The target was a bacterial lipoyl-binding domain-containing protein, with this sequence: MSDIKIIDMPNWGASMDEGTIIEWLIDEGIEFKEGDELCEIETSKAVMALEAPFDGTIRRFIAQVGETLEVQKPIAVVADVDVSEEEIDQFLAGFDDYVQSREEL

The site lay across several strands and their adjoining loops, and it mixed hydrophobic and acidic side chains.

The starting design was a helical minibinder of 74 residues: QPLTPKQRKRLARREAKAERRGGPPTPLELEAYRALDEVHDLNEAYPDGGEEAQRIRQALVERALEAKARVRAQ

Backbone model:
């Protein structure tokens, strides 16, 4: 039933292997459109904004401001506002398996 | 001097946040915004800066993150 998507730490190349979340530019529950800036990320070279890869609503911040994560690691959960908190929690409970399955195919 | 498109976007986001909260930014929030503005000003002035610019940017980022942490503890 639920269409739950993940936004990942971007891989902008140039030897980037991790980034630090400086600021979330949108609050949980606020609708965004593809191309909107969602957060600012510090790399070894610069601070750059992550643009939304699709329309949606952030329902969870996986990465908090100040947290450093490797590229391609999940940083936020996106789902329609009518997706229940329990559905999101169940999705996240299987999270390691989810991440593994994306890498195998 | 007129604001850049990025500066205008940041101000608009801060104004929208203040409206959702029902009041102007607190002194701690203003401190955090000033620290973030310093990070952005440096990043835009020296986008391919050397080691000293990178060290300064990292220190400004740490200051901004500390200010934001104080806002959250409020």
């Amino acid at each position: 039933m639920s269409d739950i998507k993940i936004i990942d730490m971007p891989n902008w190349g140039a030897s980037m292997d991790e980034g630090t979340i400086i600021e979330w530019l949108i609050d949980e529950g606020i609708e965004f459109k593809e191309g909107d800036e969602l957060c600012e990320i510090e790399t070894s070279k610069a601070v750059m904004a992550l643009e939304a890869p699709f329309d949606g609503t952030i329902r969870r911040f996986i990465a908090q401001v100040g947290e450093t994560l490797e590229v391609q690691k999940p940083i936020a959960v996106v789902a329609d506002v009518d997706v229940s908190e329990e559905e999101i929690d169940q999705f996240l409970a299987g999270f390691d398996d989810y991440v593994q399955s994306r890498e195998e195919l | 001097q007129p604001l850049t498109p990025k500066q205008r976007k940041r101000l608009a986001r801060r104004e929208a946040k203040a409206e959702r909260r029902g009041g102007p930014p607190t002194p701690l929030e203003l401190e955090a915004y000033r620290a973030l503005d310093e990070v952005h000003d440096l990043n835009e002035a020296y986008p391919d800066g050397g080691e000293e610019a990178q060290r300064i940017r990292q220190a400004l980022v740490e200051r901004a993150l500390e200010a934001k942490a104080r806002v959250r503890a409020q």

On the target, the site's hydrophobic residues included I22, L25, V47 and V65, and its acids were E23, D27, E37, E40 and E42. All structures and binding outcomes described here came from computation, and none was measured.

The first step, V61F in the binder's third helix, was computed to be unfavorable. The valine had rested against target I22 and E42, and with phenylalanine the binder could not be placed reliably. The ring was probably too bulky for that space.

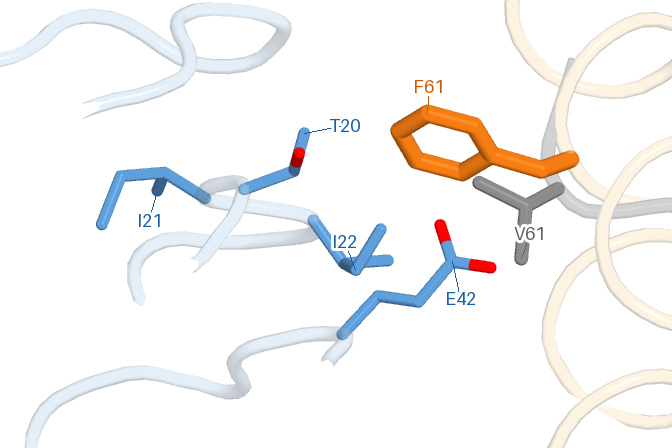
V61F laid onto the earlier pose, with the old side chain in gray, the new one in orange, and target T20, I21, I22 and E42 in blue. The close-ups each come from a single predicted structure, whose polar contacts are dashed; some don't hold up in repeat predictions, and the text doesn't count them.

V61A was also disfavored by the calculation relative to the start. Again no dependable binding mode emerged, perhaps because a methyl group was too short to cover target I22 and E42.

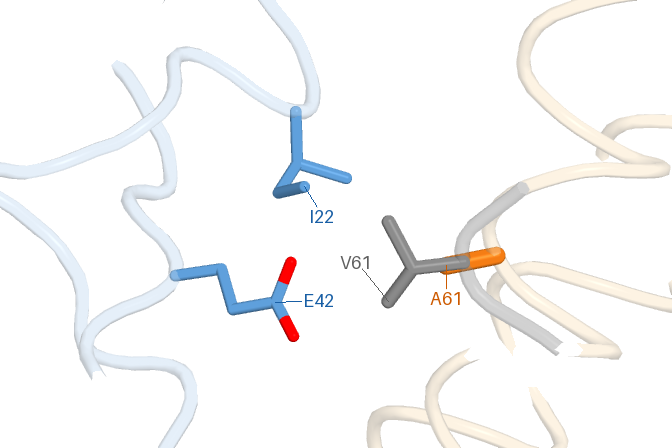
V61A overlaid on the earlier pose, beside target I22 and E42.

In the second helix, the swap H40E was computed to be unfavorable. The histidine had hydrogen-bonded to target E40, whereas the variant's placement was uncertain. A carboxylate facing that acidic residue was likely repelled.

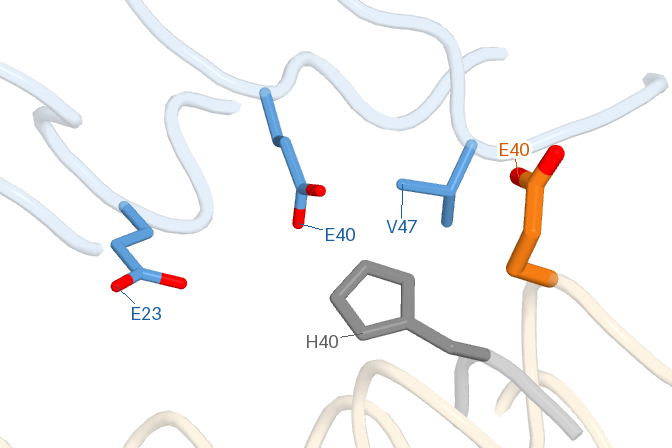
H40E with target E23, E40 and V47.

K68Q, in the third helix, was strongly favored by the calculation, and this variant became the current lead. The lysine had simply leaned on target V65, while the glutamine hydrogen-bonded to the backbone of target I22. A directional bond to a strand's main chain plausibly fixed the helix more precisely than a flexible lysine could.

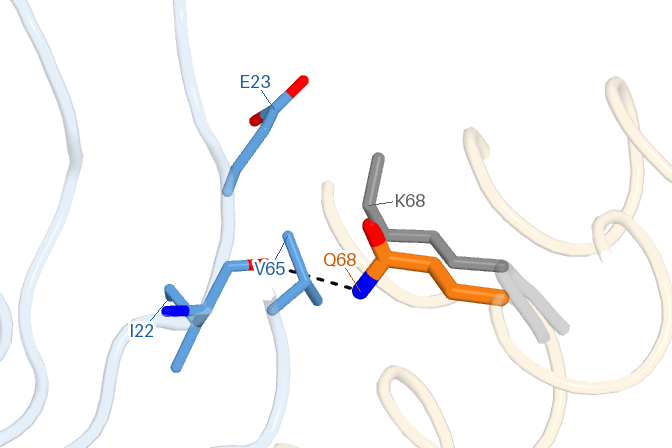
K68Q with target I22, E23 and V65.

Repeated with Q68 in place, V61A was strongly disfavored. In the current lead the valine lay against target E42, and trimming it once more left no convincing complex. The new backbone bond apparently could not make up for the lost packing.

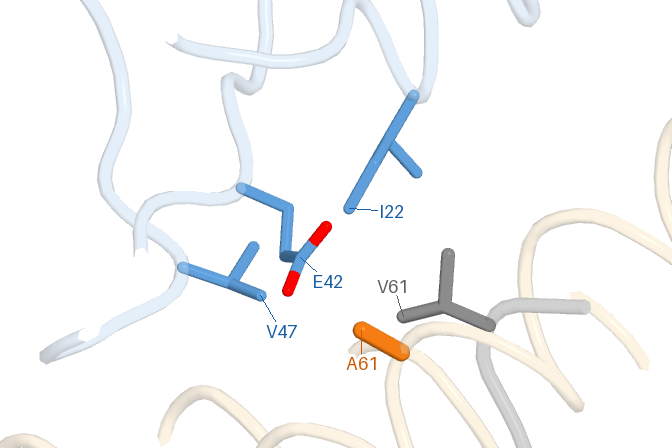
V61A with target I22, E42 and V47.

The next step, R13M in the first helix, was computed to be highly unfavorable. The arginine had both packed against target L25 and formed a salt bridge with target E37. Methionine offered a long nonpolar chain without the charge, and the binder found no settled position, suggesting that the salt bridge mattered.

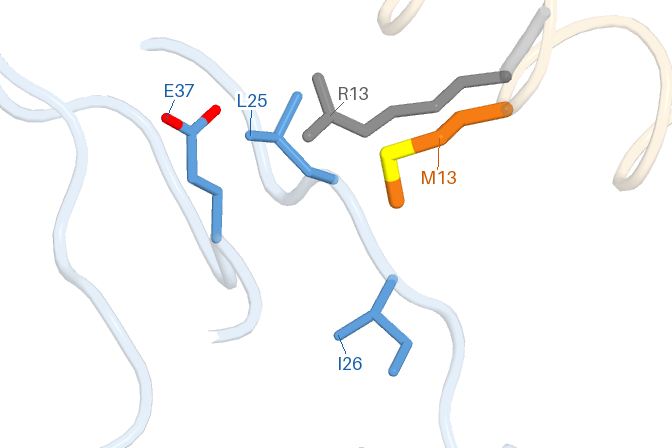
R13M near target L25, I26 and E37.

R13L was likewise heavily disfavored by the calculation. Leucine might have suited target L25, but it could not pair with target E37, and the predicted arrangement was unreliable. Hydrophobicity alone seemed insufficient here.

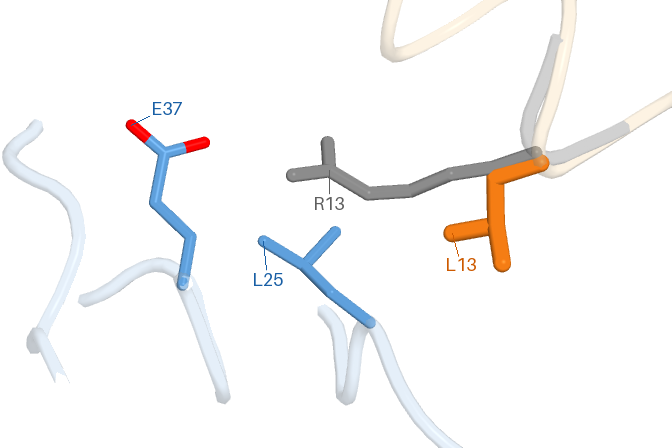
R13L superimposed on the earlier pose, with target L25 and E37.

The swap H40Y was computed to be highly favorable and joined Q68 in the current lead. The histidine had touched and hydrogen-bonded to target E40. Tyrosine still lay against that glutamate, but it also contacted target V47 and directed its hydrogen bond to target E23. The longer side chain seemed to suit this mixed patch, covering nonpolar surface with its ring while offering a hydroxyl to an acid.

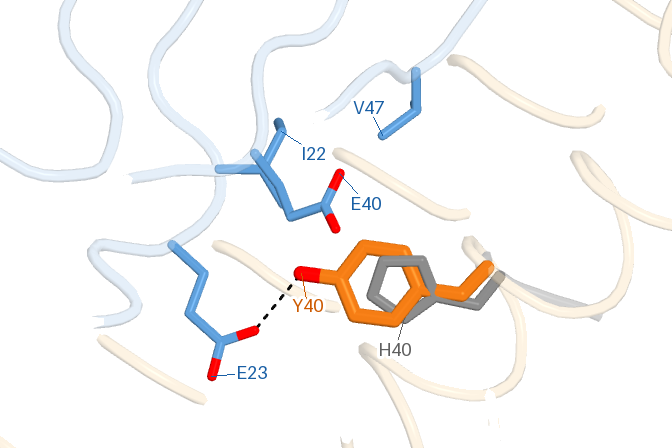
H40Y among target I22, E23, E40 and V47.

Against this new lead, L65R in the third helix was strongly disfavored by the calculation. Leucine had covered target I22 and G66, and arginine kept only the contact with G66. The likely cost was uncovering the isoleucine while bringing a charge to a nonpolar spot.

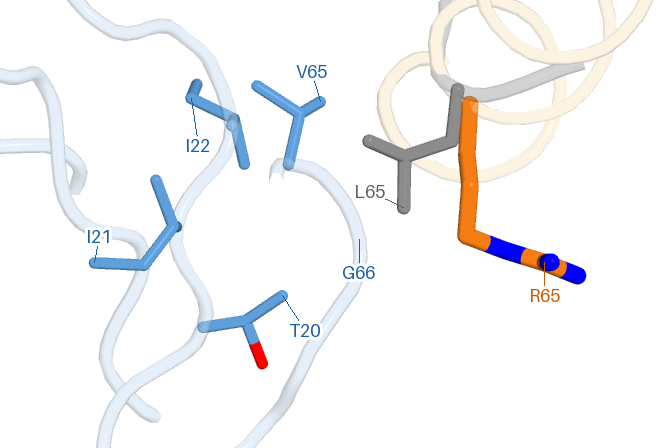
L65R with target T20, I21, I22, V65 and G66.

V61E was computed to be unfavorable by a wide margin. Where valine had fitted against target I22 and E42, glutamate gave no trustworthy placement. It would have set a negative charge beside both a hydrophobic side chain and another acid, probably a poor match for each.

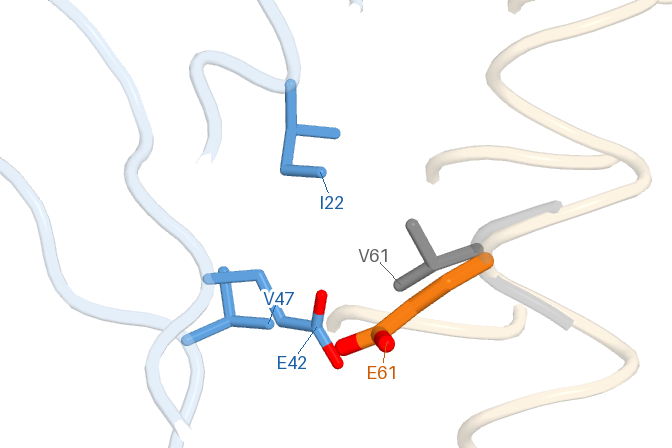
V61E laid onto the earlier pose, with target I22, E42 and V47.

The next step combined N43E and L65F, and the pair was disfavored. Binder E43 preserved the asparagine's packing and backbone hydrogen bond with target V47 and also touched target A46. Binder F65 kept target I22 and G66 and extended to target T20 and V65. Elsewhere, binder K9 gained a salt bridge to target E37, and binder R57 settled against target E42. These added contacts did not explain the result, and neither swap could be blamed alone.

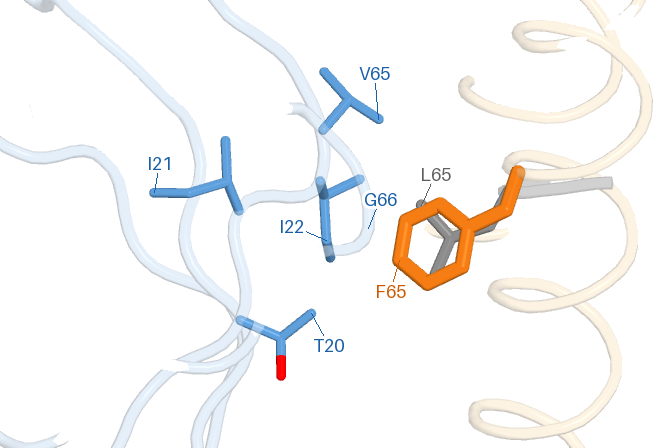
L65F with target T20, I21, I22, V65 and G66.

The charge reversal R13E was strongly disfavored by the calculation. In place of arginine's contacts with target L25 and E37, there was no well-defined complex. Repulsion from E37 may have contributed, although the neutral replacements suggested that losing the arginine was damaging enough.

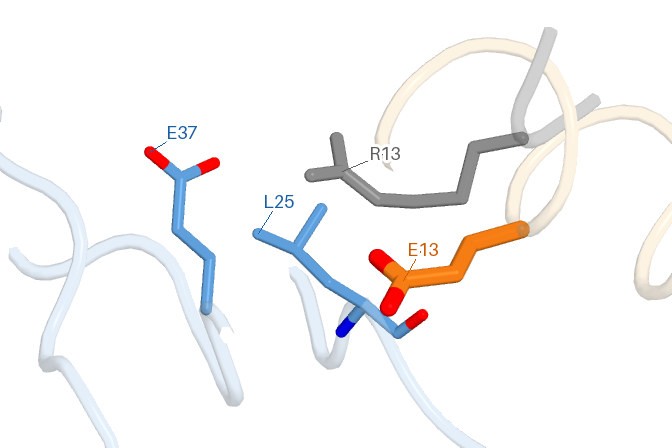
R13E beside target L25 and E37.

Together, N43W and R57K were computed to be highly unfavorable. Tryptophan lay against target E42, A46 and V47 but gave up the asparagine's hydrogen bond to the V47 backbone. Binder R57, in the third helix, had formed a salt bridge with target E42, hydrogen-bonded to the backbone of target T43, S44 and K45, and packed against target A46 and V47. Lysine made no lasting contact, presumably because its amine could not reproduce the spread of donors on a guanidinium group. That loss was a plausible cause, but the step did not separate it from the effect of the tryptophan.

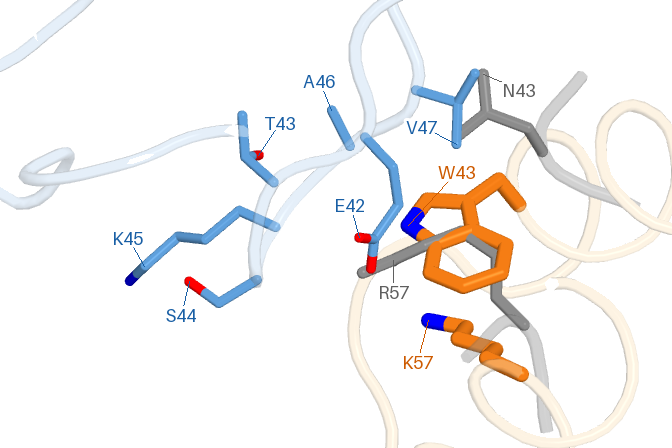
N43W and R57K with the target stretch from E42 to V47.

The swap Q68Y was heavily disfavored by the calculation. Glutamine had hydrogen-bonded to the backbone of target I22, and with tyrosine the binder's position was uncertain. The bulky, rigid ring probably could not reach that main chain as the amide had.

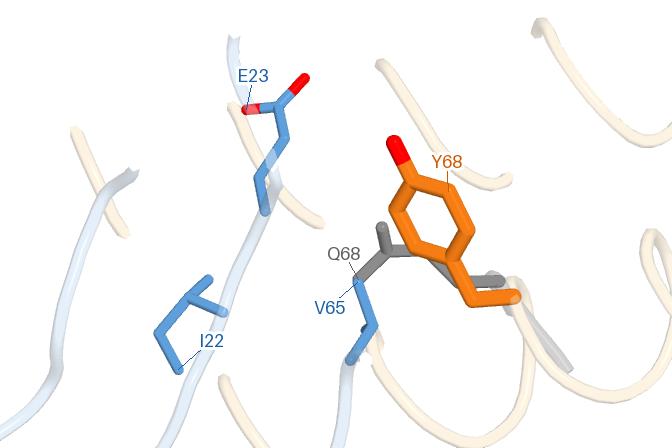
Q68Y with target I22, E23 and V65.

R20H with Q58K was computed to be roughly neutral, so the current lead stayed. In the first helix, histidine retained the arginine's contact with target I30 but lost its salt bridge to target D27. Lysine at binder position 58, like glutamine, only grazed target E42 and S44. Meanwhile binder R21 paired with target D27 and binder K9 with target E37, while binder R57 lost its bond to the target K45 backbone. The gains and losses may have cancelled.

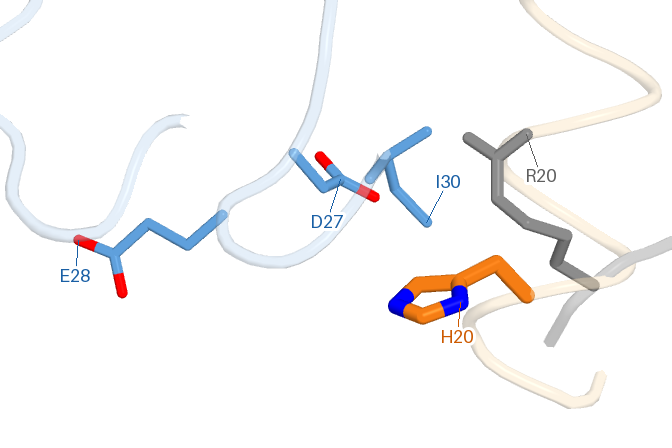
R20H near target D27, E28 and I30.

N43A together with Q58H was favored by the calculation, and both were carried forward. In the second helix, alanine gave up the asparagine's backbone hydrogen bond and scarcely reached target V47. In the third, histidine hydrogen-bonded to target E42, which the glutamine had only brushed. The new bond may have outweighed the lost one, or the smaller residue may have eased the fit, but neither swap was tested alone.

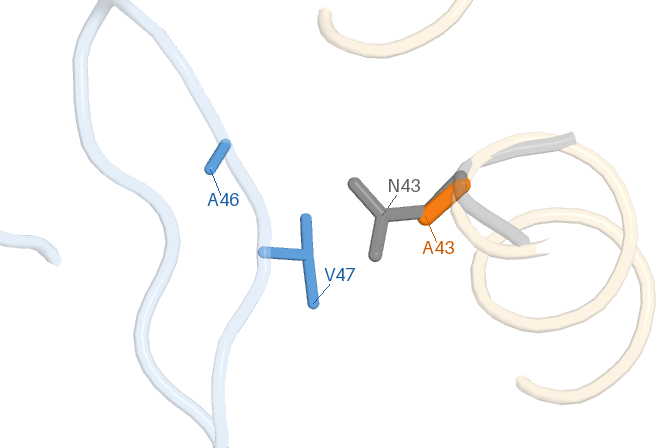
N43A beside target A46 and V47.

The best design overall carried H40Y, N43A, Q58H and K68Q, and the calculation strongly favored it over the start, with a confidently predicted interface. Its sequence was: QPLTPKQRKRLARREAKAERRGGPPTPLELEAYRALDEVYDLAEAYPDGGEEAQRIRHALVERALEAQARVRAQ

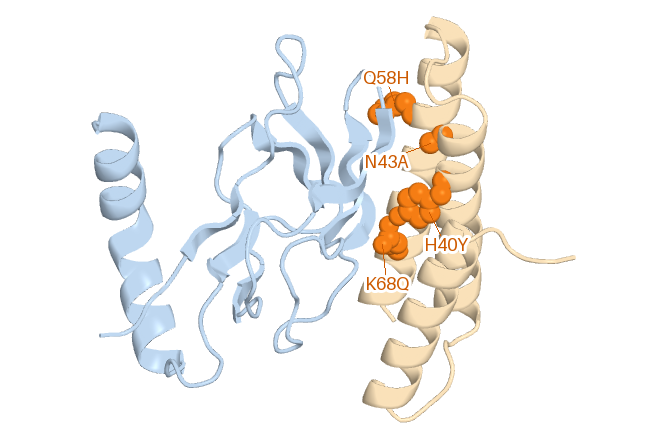
The final complex, with the target in pale blue, the binder in pale orange, and side chains that differ from the start as orange spheres.

Against this target, the predictions favored close nonpolar packing around target I22, surrounded by hydrogen bonds and positive charges facing the acids. That packing came from valine at binder position 61, leucine at 65 and tyrosine at 40, which also bonded to target E23. Glutamine at binder position 68 and arginine at 57 engaged the target's backbone. Binder R57 and H58 both met target E42, with the histidine favored in combination with alanine at 43. On the first helix, the predictions called for arginine at 13 to span target L25 and E37. Binder K17 and R20 paired with target D27, although position 20 appeared more tolerant.

The predictions argued against acids at binder positions 13, 40 and 61, purely hydrophobic replacements at 13, a much larger or smaller residue at 61, and arginine at 65. At position 68 they preferred the compact amide to either lysine or an aromatic ring. Larger side chains at 43 and 65, tried in paired swaps, touched more of the target without improving predicted binding, so the predictions favored matching size and chemistry over simply adding contact.